The target is an S-layer protein C-terminal domain-containing protein from Lactobacillus, possibly a single domain of it.

Target sequence: MPRGKNTITLRNIAYPYNSKGNRISNYLGFNCIKKGTVLNYYGTKKINGKMYYDIGNGAYVNITDVEKITNK

Starting nanobody binder, numbered sequentially along the chain: QVQLQESGGGLVQAGGSLRLSCAASGGISSIDVMAWFRQAPGKAREFAAGIRIRSGSTDYEDSVKGRFTISRDNAKNTMYLQMNSLKPEDTAVYYCAAVTLYRDPSTGLYILTEYWGKGTQVTVSS

Backbone model:
Amino acid sequence: MPRGKNTITLRNIAYPYNSKGNRISNYLGFNCIKKGTVLNYYGTKKINGKMYYDIGNGAYVNITDVEKITNK
Amino acid sequence: QVQLQESGGGLVQAGGSLRLSCAASGGISSIDVMAWFRQAPGKAREFAAGIRIRSGSTDYEDSVKGRFTISRDNAKNTMYLQMNSLKPEDTAVYYCAAVTLYRDPSTGLYILTEYWGKGTQVTVSS
């Protein structure tokens, strides 16, 4: 990796959601994202009263599934 | 590093067909998923079709189901998107993507990496 990125690390298995709060059944070939996965994030969004990290490609992960945030 | 080269885009009349190709090279043995995304003018890039390399299982965005077929030629390390019954709303830049999931043995963490092609334009005229 030639440059640093803003990342989250998942504490739980996490389900990706779209910007309307509906679950995405296929995020880059995955219907869920494994515990311990490191993902880039690009911001936060409040969806239906809950806070999410924007993980790109139209997908969002609930902040309650995040263990570690790394900003570079 | 995985490199991806798309081809097969162009101009086609509504109702017509196109076949897109994505040739993969570099660290191709590590690829877990290959997929097609598309980006229409003024819109976010959206998933269209994907294939899991090991199982061969596929998935499609609802608007393309029954019209698009993703496949892979193992001998050529090439993924295809057969697009039939094309509609003007299918007009977009189509991107090939490859995804790797690596487990770092020292930390136990999974690293998800995305590789993207430069895109190929598909234009469907009425």
């Amino acid at each position: 990796m030639p440059r640093g990125k803003n990342t989250i690390t998942l504490r739980n298995i996490a389900y990706p959601y779209n910007s309307k709060g509906n679950r995405i059944s296929n995020y880059l070939g995955f219907n869920c994202i494994k515990k311990g996965t490191v993902l880039n994030y690009y911001g936060t969004k409040k969806i239906n009263g809950k806070m999410y990290y924007d993980i790109g490609n139209g997908a969002y992960v609930n902040i309650t599934d995040v263990e570690k945030i790394t900003n570079k | 590093q995985v490199q991806l080269q798309e081809s097969g885009g162009g101009l086609v009349q509504a109702g017509g067909s196109l076949r897109l190709s994505c040739a993969a090279s570099g660290g191709i043995s590590s690829i877990d998923v290959m997929a097609w995304f598309r980006q229409a003018p003024g819109k976010a890039r959206e998933f269209a079709a994907g294939i899991r390399i090991r199982s061969g299982s596929t998935d499609y965005e609802d608007s393309v189901k029954g019209r698009f077929t993703i496949s892979r030629d193992n001998a050529k390390n090439t993924m295809y998107l057969q697009m039939n019954s094309l509609k003007p709303e299918d007009t977009a830049v189509y991107y090939c993507a490859a995804v790797t999931l690596y487990r770092d043995p020292s930390t136990g963490l999974y690293i998800l990496t995305e590789y993207w092609g430069k895109g190929t334009q598909v234009t469907v005229s009425s």

All structures and binding changes here are computed by a model, not measured.

## Position 110: glycine

This variant puts glycine in place of the binder's Tyr110, in CDR3, and is predicted to lose on binding against the reference (the best design so far, here the starting one). The tyrosine lies against the target's Lys34 and Thr37, while its backbone hydrogen-bonds to the backbone of Gly36 and Val38. The variant has no reliable pose. Glycine removes the ring and adds flexibility, which may unsettle that backbone pairing.

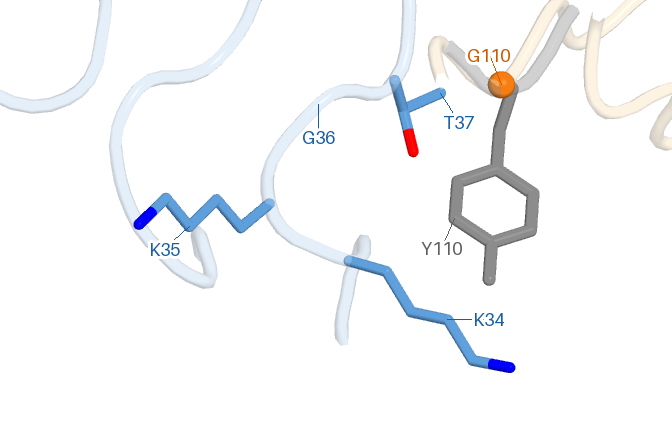
Glycine in place of Tyr110 near target Lys34, Lys35, Gly36 and Thr37, with the old side chain gray, the new one orange and target residues blue. These views use one predicted model apiece and draw its polar contacts as dashes; the text counts only contacts that most of the models share.

## Position 109: isoleucine

Isoleucine in place of Leu109 yields a binder predicted to be looser. This CDR3 leucine rests on the target's strand residues Gly36 and Val38, and the model cannot place the variant with confidence. Isoleucine is equally large and similarly hydrophobic but branches closer to the backbone, so shape probably matters here.

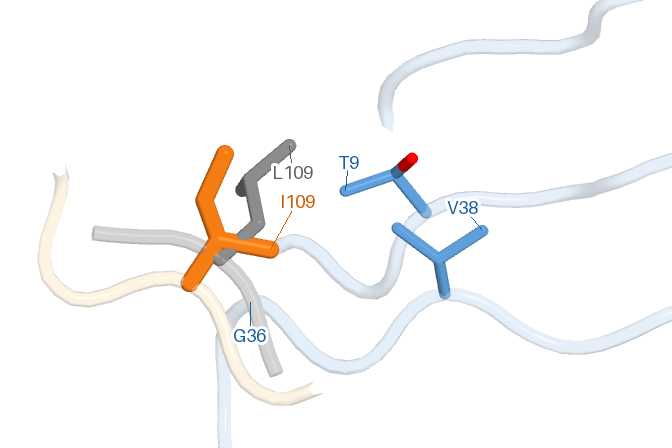
Isoleucine in place of Leu109, with target Thr9, Gly36 and Val38.

## Position 109: valine

Valine in place of Leu109 may make the binder less potent than the reference, according to the prediction. The pose is again uncertain. Valine shares isoleucine's early branch and is shorter, so it may not reproduce leucine's fit on the target's Gly36 and Val38.

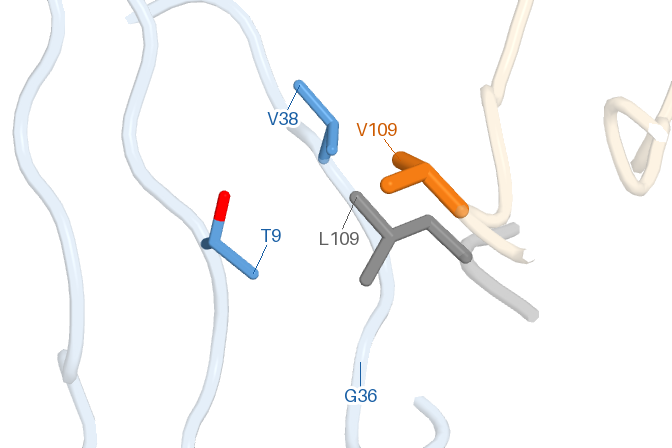
Valine in place of Leu109, beside target Thr9, Gly36 and Val38.

## Positions 101 and 114: proline and serine

With proline in place of Leu101 and serine in place of Glu114, both in CDR3, the modelled complex is looser than the reference's. Leu101 touches the target's Lys34, and Glu114 lies against Leu28 and hydrogen-bonds to Asn57. No dependable pose emerges. Proline could distort the loop and serine could be too short for the hydrogen bond, but their effects cannot be separated.

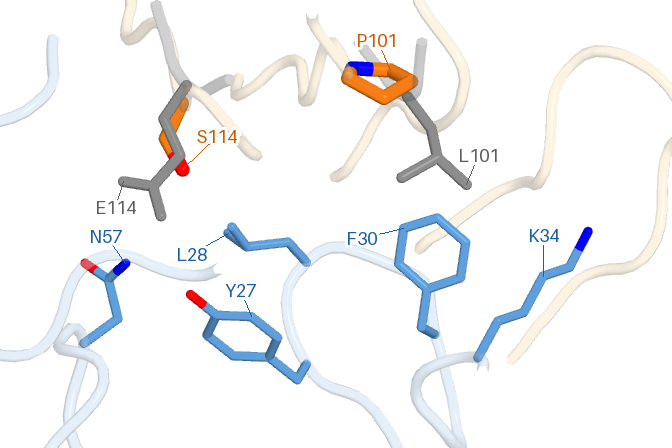
Proline in place of Leu101 and serine in place of Glu114, with target Tyr27, Leu28, Phe30, Lys34 and Asn57.

## Position 99: tyrosine

Tyrosine in place of Val99 is expected to lose to the reference on binding. The valine, in CDR3, sits against the target's hydrophobic loop residues Leu28 and Phe30. The variant's placement is unresolved, but a large ring with a polar tip plausibly crowds a spot that suits a compact, nonpolar side chain.

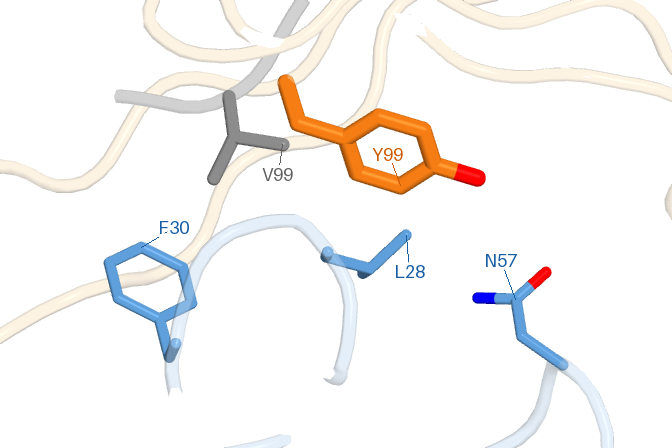
Tyrosine in place of Val99, near target Leu28, Phe30 and Asn57.

## Positions 109 and 110: isoleucine and arginine

Isoleucine in place of Leu109 and arginine in place of Tyr110 together yield a looser predicted binder. The original pair covers the target's Lys34 and Gly36 to Val38, and the variant has no trustworthy pose. Arginine could bring positive charge near that lysine, but isoleucine is unfavorable by itself, so arginine's share is unknown.

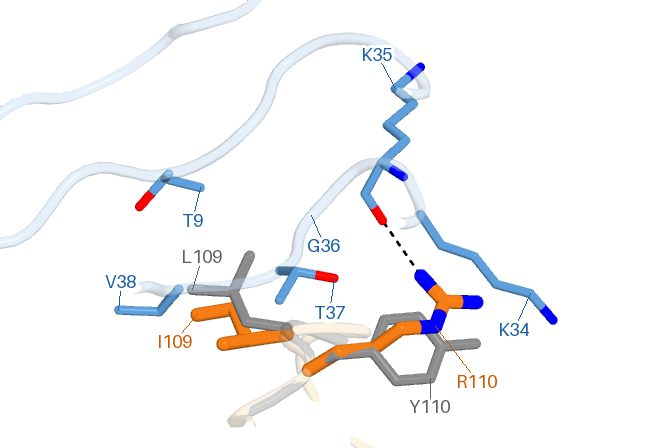
Isoleucine in place of Leu109 and arginine in place of Tyr110, with target Thr9 and Lys34 through Val38.

## Position 35: leucine

Leucine in place of the binder's Ala35 may, by the model's estimate, make it more potent than the reference. The CDR1 alanine has no lasting contact with the target, whereas leucine reaches the target's Leu28. The longer side chain probably fills a gap and buries more nonpolar surface. This edit is carried forward into the new reference.

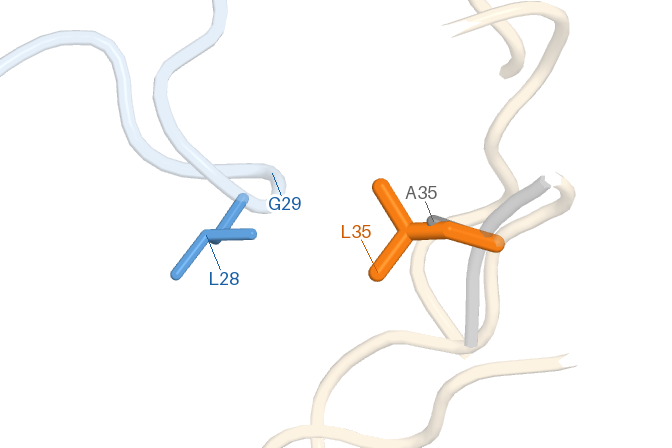
Leucine in place of Ala35, beside target Leu28 and Gly29.

## Positions 32 and 59: asparagine and phenylalanine

The complex bearing asparagine in place of Asp32 and phenylalanine in place of Asp59 is predicted to be tighter than the reference's. Neither residue at CDR1 position 32 touches the target consistently. In CDR2, Asp59 contacts and hydrogen-bonds to the target's Asn26, while phenylalanine gives up the bond and lies across both Asn26 and Gly29.

Elsewhere, the binder's framework Phe37 gains contact with target Asn57, and its Leu112 gains a backbone hydrogen bond with target Val38. The binder's Leu101 and Leu112 both leave target Phe30. Broader coverage by the ring may help, though this variant cannot divide the credit. Both edits join the reference.

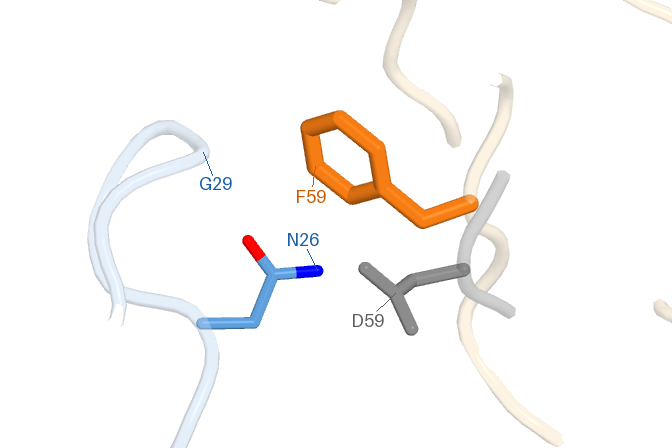
Phenylalanine in place of Asp59, with target Asn26 and Gly29.

## Positions 52 and 59: serine and aspartate

Against the reference, serine in place of Arg52 with aspartate in place of Phe59 loses heavily on predicted binding. Arg52, in CDR2, hydrogen-bonds to the backbone of the target's Gly29, which Phe59 also covers. The model finds no convincing pose. Serine probably cannot reach that backbone, so the pair may strip two contacts from the same target loop.

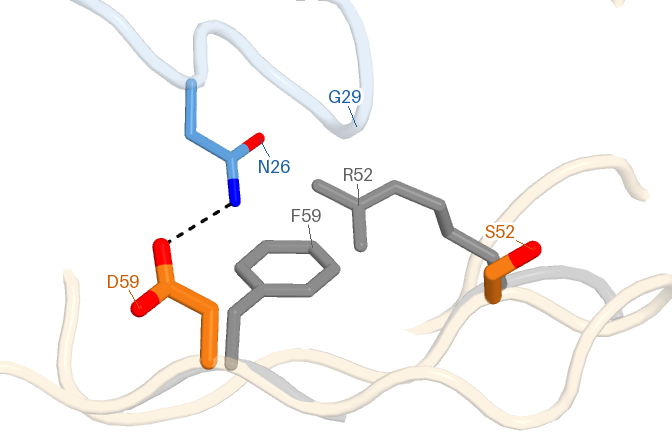
Serine in place of Arg52 and aspartate in place of Phe59, near target Asn26 and Gly29.

## Position 109: arginine

Arginine in place of Leu109 yields a looser binder in the prediction. It keeps contact with the target's Val38, trades Gly36 for Thr9 and forms a salt bridge with Glu67. However, the binder's neighboring Tyr110 loses its contact with target Lys34 and its backbone hydrogen bond to Gly36. The salt bridge apparently does not repay the disturbed fit along the strand.

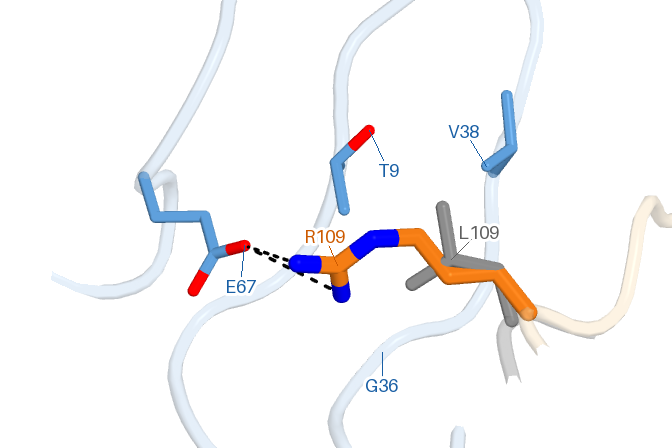
Arginine in place of Leu109, with target Thr9, Gly36, Val38 and Glu67.

## Positions 35 and 52: tyrosine and glutamate

Tyrosine in place of Leu35 and glutamate in place of Arg52 are predicted to leave the binder far less potent than the reference. The old residues engage the target's Leu28 and Gly29 respectively, and the variant cannot be positioned reliably. Tyrosine may be too bulky, and glutamate cannot donate arginine's hydrogen bond. Either or both could be responsible.

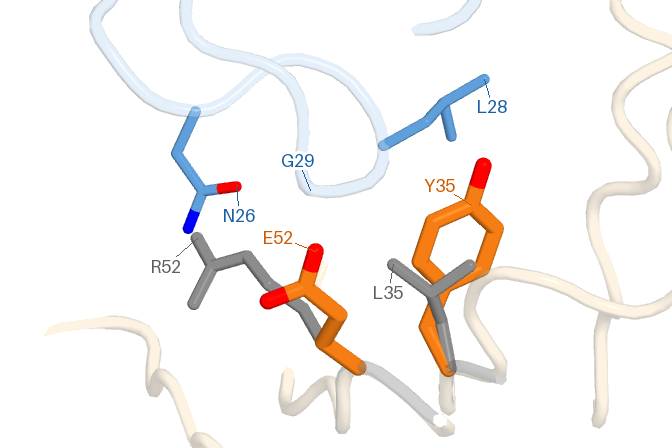
Tyrosine in place of Leu35 and glutamate in place of Arg52, laid onto the earlier design's pose near target Asn26, Leu28 and Gly29.

## Position 52: aspartate

With aspartate in place of Arg52, the computed complex is much looser than the reference's. The hydrogen bond to the target's Gly29 backbone disappears, and aspartate makes no stable contact, although binder Leu109 picks up target Thr9. This single edit shows the importance of Arg52. All three replacements probably lack its combination of reach and hydrogen-bond donation.

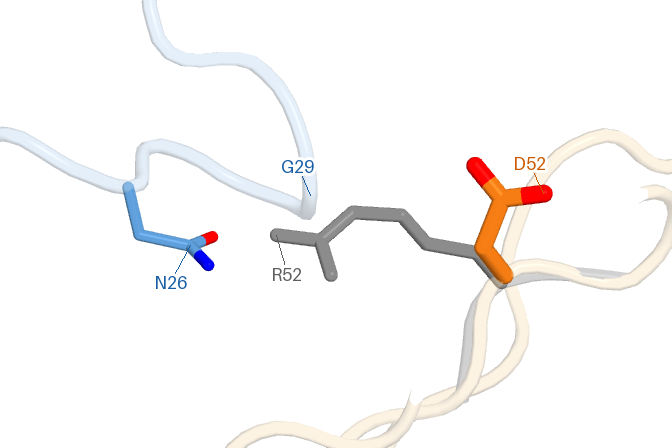
Aspartate in place of Arg52, near target Asn26 and Gly29.

## Position 59: aspartate

Aspartate in place of Phe59 loses to the reference on modelled binding. It restores the hydrogen bond to the target's Asn26, and binder Leu112 returns to target Phe30, but the ring's packing across Asn26 and Gly29 is gone. Since Asn32 is still present, this isolates a benefit from Phe59, whose coverage seems worth more than the hydrogen bond.

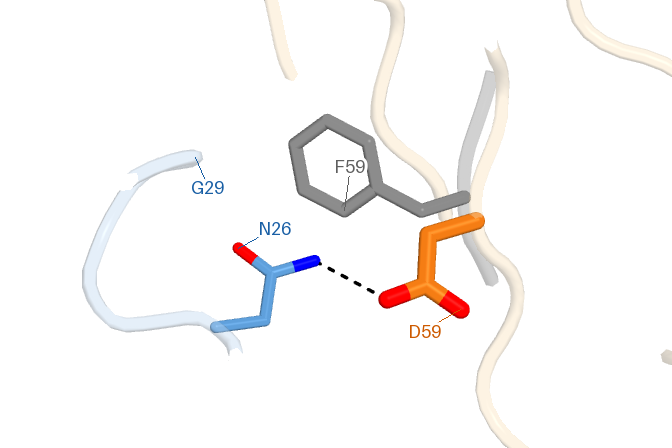
Aspartate in place of Phe59, beside target Asn26 and Gly29.

## Position 59: tyrosine

Tyrosine in place of Phe59 yields a binder expected to be looser. Its ring only grazes the target's Asn26 and Gly29, and binder Phe37 loses contact with target Asn57. The added hydroxyl may stop the ring from settling as closely, suggesting that an aromatic side chain alone is not enough.

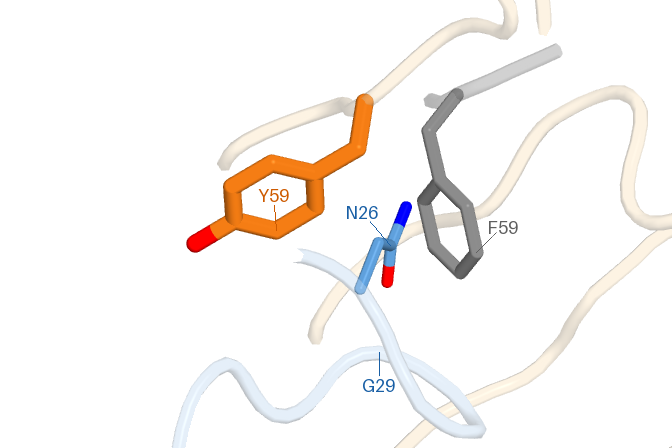
Tyrosine in place of Phe59, with target Asn26 and Gly29.

## Positions 32 and 59: isoleucine and glycine

Isoleucine in place of Asn32 and glycine in place of Phe59 may lower potency relative to the reference, the model suggests. Isoleucine gains contact with the target's Phe30, as does binder Leu112. Glycine, however, makes no sustained contact with Asn26 or Gly29, and binder Phe37 leaves target Asn57. Losing the ring probably outweighs the gains, but isoleucine's own effect is untested.

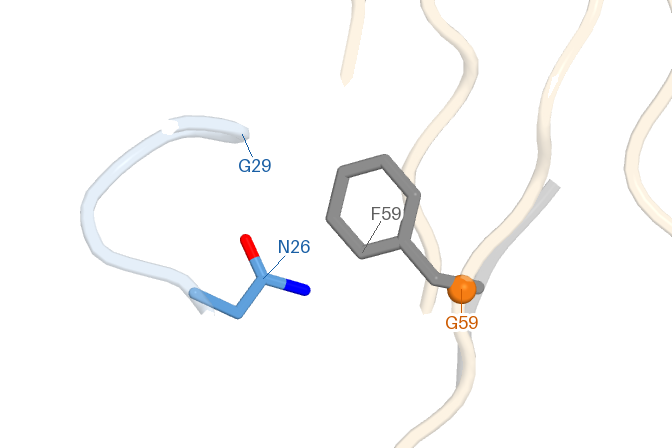
Glycine in place of Phe59, near target Asn26 and Gly29.

## Position 109: lysine

The complex with lysine in place of Leu109 is predicted to be looser than the reference's. Lysine touches the target's Thr9 and Val38, no longer rests on Gly36, and brings its positive charge close to the target's Lys68. Repulsion may contribute, but since both branched and charged replacements fare worse, the common cause is probably the loss of leucine's particular fit.

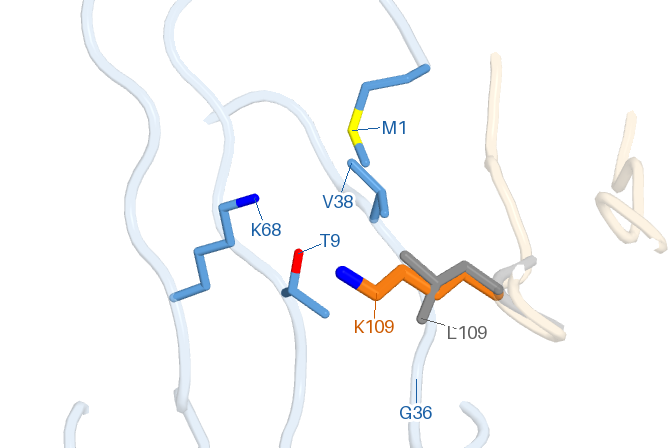
Lysine in place of Leu109, with target Met1, Thr9, Gly36, Val38 and Lys68.

## Position 112: tryptophan

Against the reference, tryptophan in place of Leu112 wins by a wide margin on predicted binding. The CDR3 leucine contacts the target's Thr37 and Leu39 and forms a backbone hydrogen bond with Val38. Tryptophan keeps all of these and also reaches Tyr27, Phe30 and Ile33, though binder Phe37 loses target Asn57. The large ring system appears to fill a hydrophobic recess between loop and strand that leucine only partly occupies. The edit is carried forward.

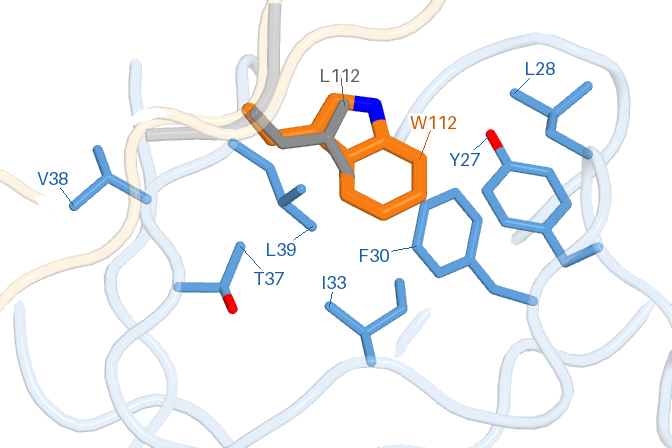
Tryptophan in place of Leu112, with target Tyr27, Leu28, Phe30, Ile33, Thr37, Val38 and Leu39.

## Position 110: phenylalanine

Phenylalanine in place of Tyr110 yields a binder predicted to be roughly equivalent to the reference. It loses contact with the target's Thr37 but keeps the packing on Lys34 and the backbone hydrogen bonds to Gly36 and Val38. Together with the glycine result, this suggests that the ring matters and the hydroxyl contributes little. The reference keeps its tyrosine.

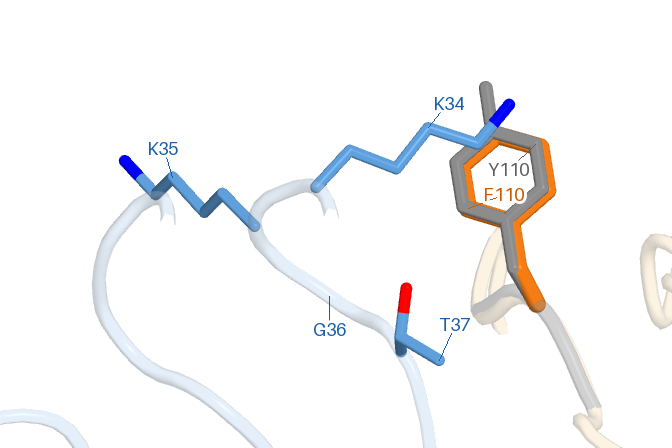
Phenylalanine in place of Tyr110, beside target Lys34, Lys35, Gly36 and Thr37.

## The best design and what the predictions favor

The best design carries asparagine in place of Asp32, leucine in place of Ala35, phenylalanine in place of Asp59 and tryptophan in place of Leu112. It has a confidently modelled interface and is predicted to bind far better than the starting design.

Its sequence: QVQLQESGGGLVQAGGSLRLSCAASGGISSINVMLWFRQAPGKAREFAAGIRIRSGSTFYEDSVKGRFTISRDNAKNTMYLQMNSLKPEDTAVYYCAAVTLYRDPSTGLYIWTEYWGKGTQVTVSS

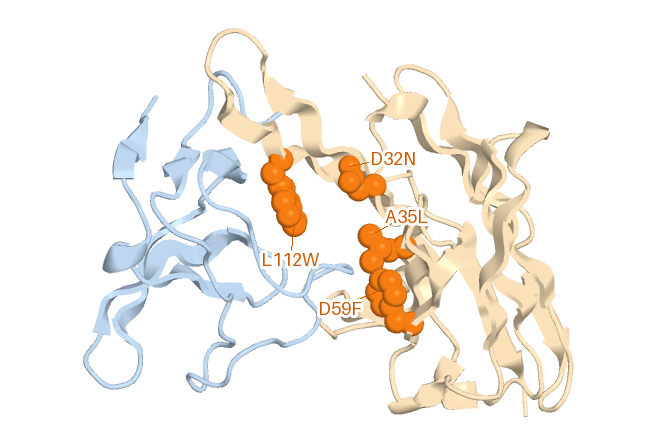
The whole final complex, with the target pale blue, the binder pale orange and side chains that differ from the start as orange spheres.

The predictions favor a binder that grips both the target's loop from Asn26 to Phe30 and its strand from Gly36 to Leu39. Along the strand, they favor leucine at binder position 109, an aromatic ring at 110, and intact backbone hydrogen bonds from 110 and 112. The largest gain comes from tryptophan at 112, which spans the two target surfaces.

Against the loop, the favored binder residues are leucine at 35, compact valine at 99, phenylalanine at 59, and arginine at 52 to hydrogen-bond with the target's Gly29 backbone. The binder's Val33, Phe37, Ile111 and Glu114 also make contacts, but none is tested alone, nor is the benefit of Asn32 established.

The predictions argue most strongly against replacing Arg52 with a short or acidic residue. They also disfavor tyrosine at binder positions 59 and 99, glycine at 110, and isoleucine, valine or a positive charge at 109. Where close packing is traded for a hydrogen bond or salt bridge, the modelled binding gets weaker.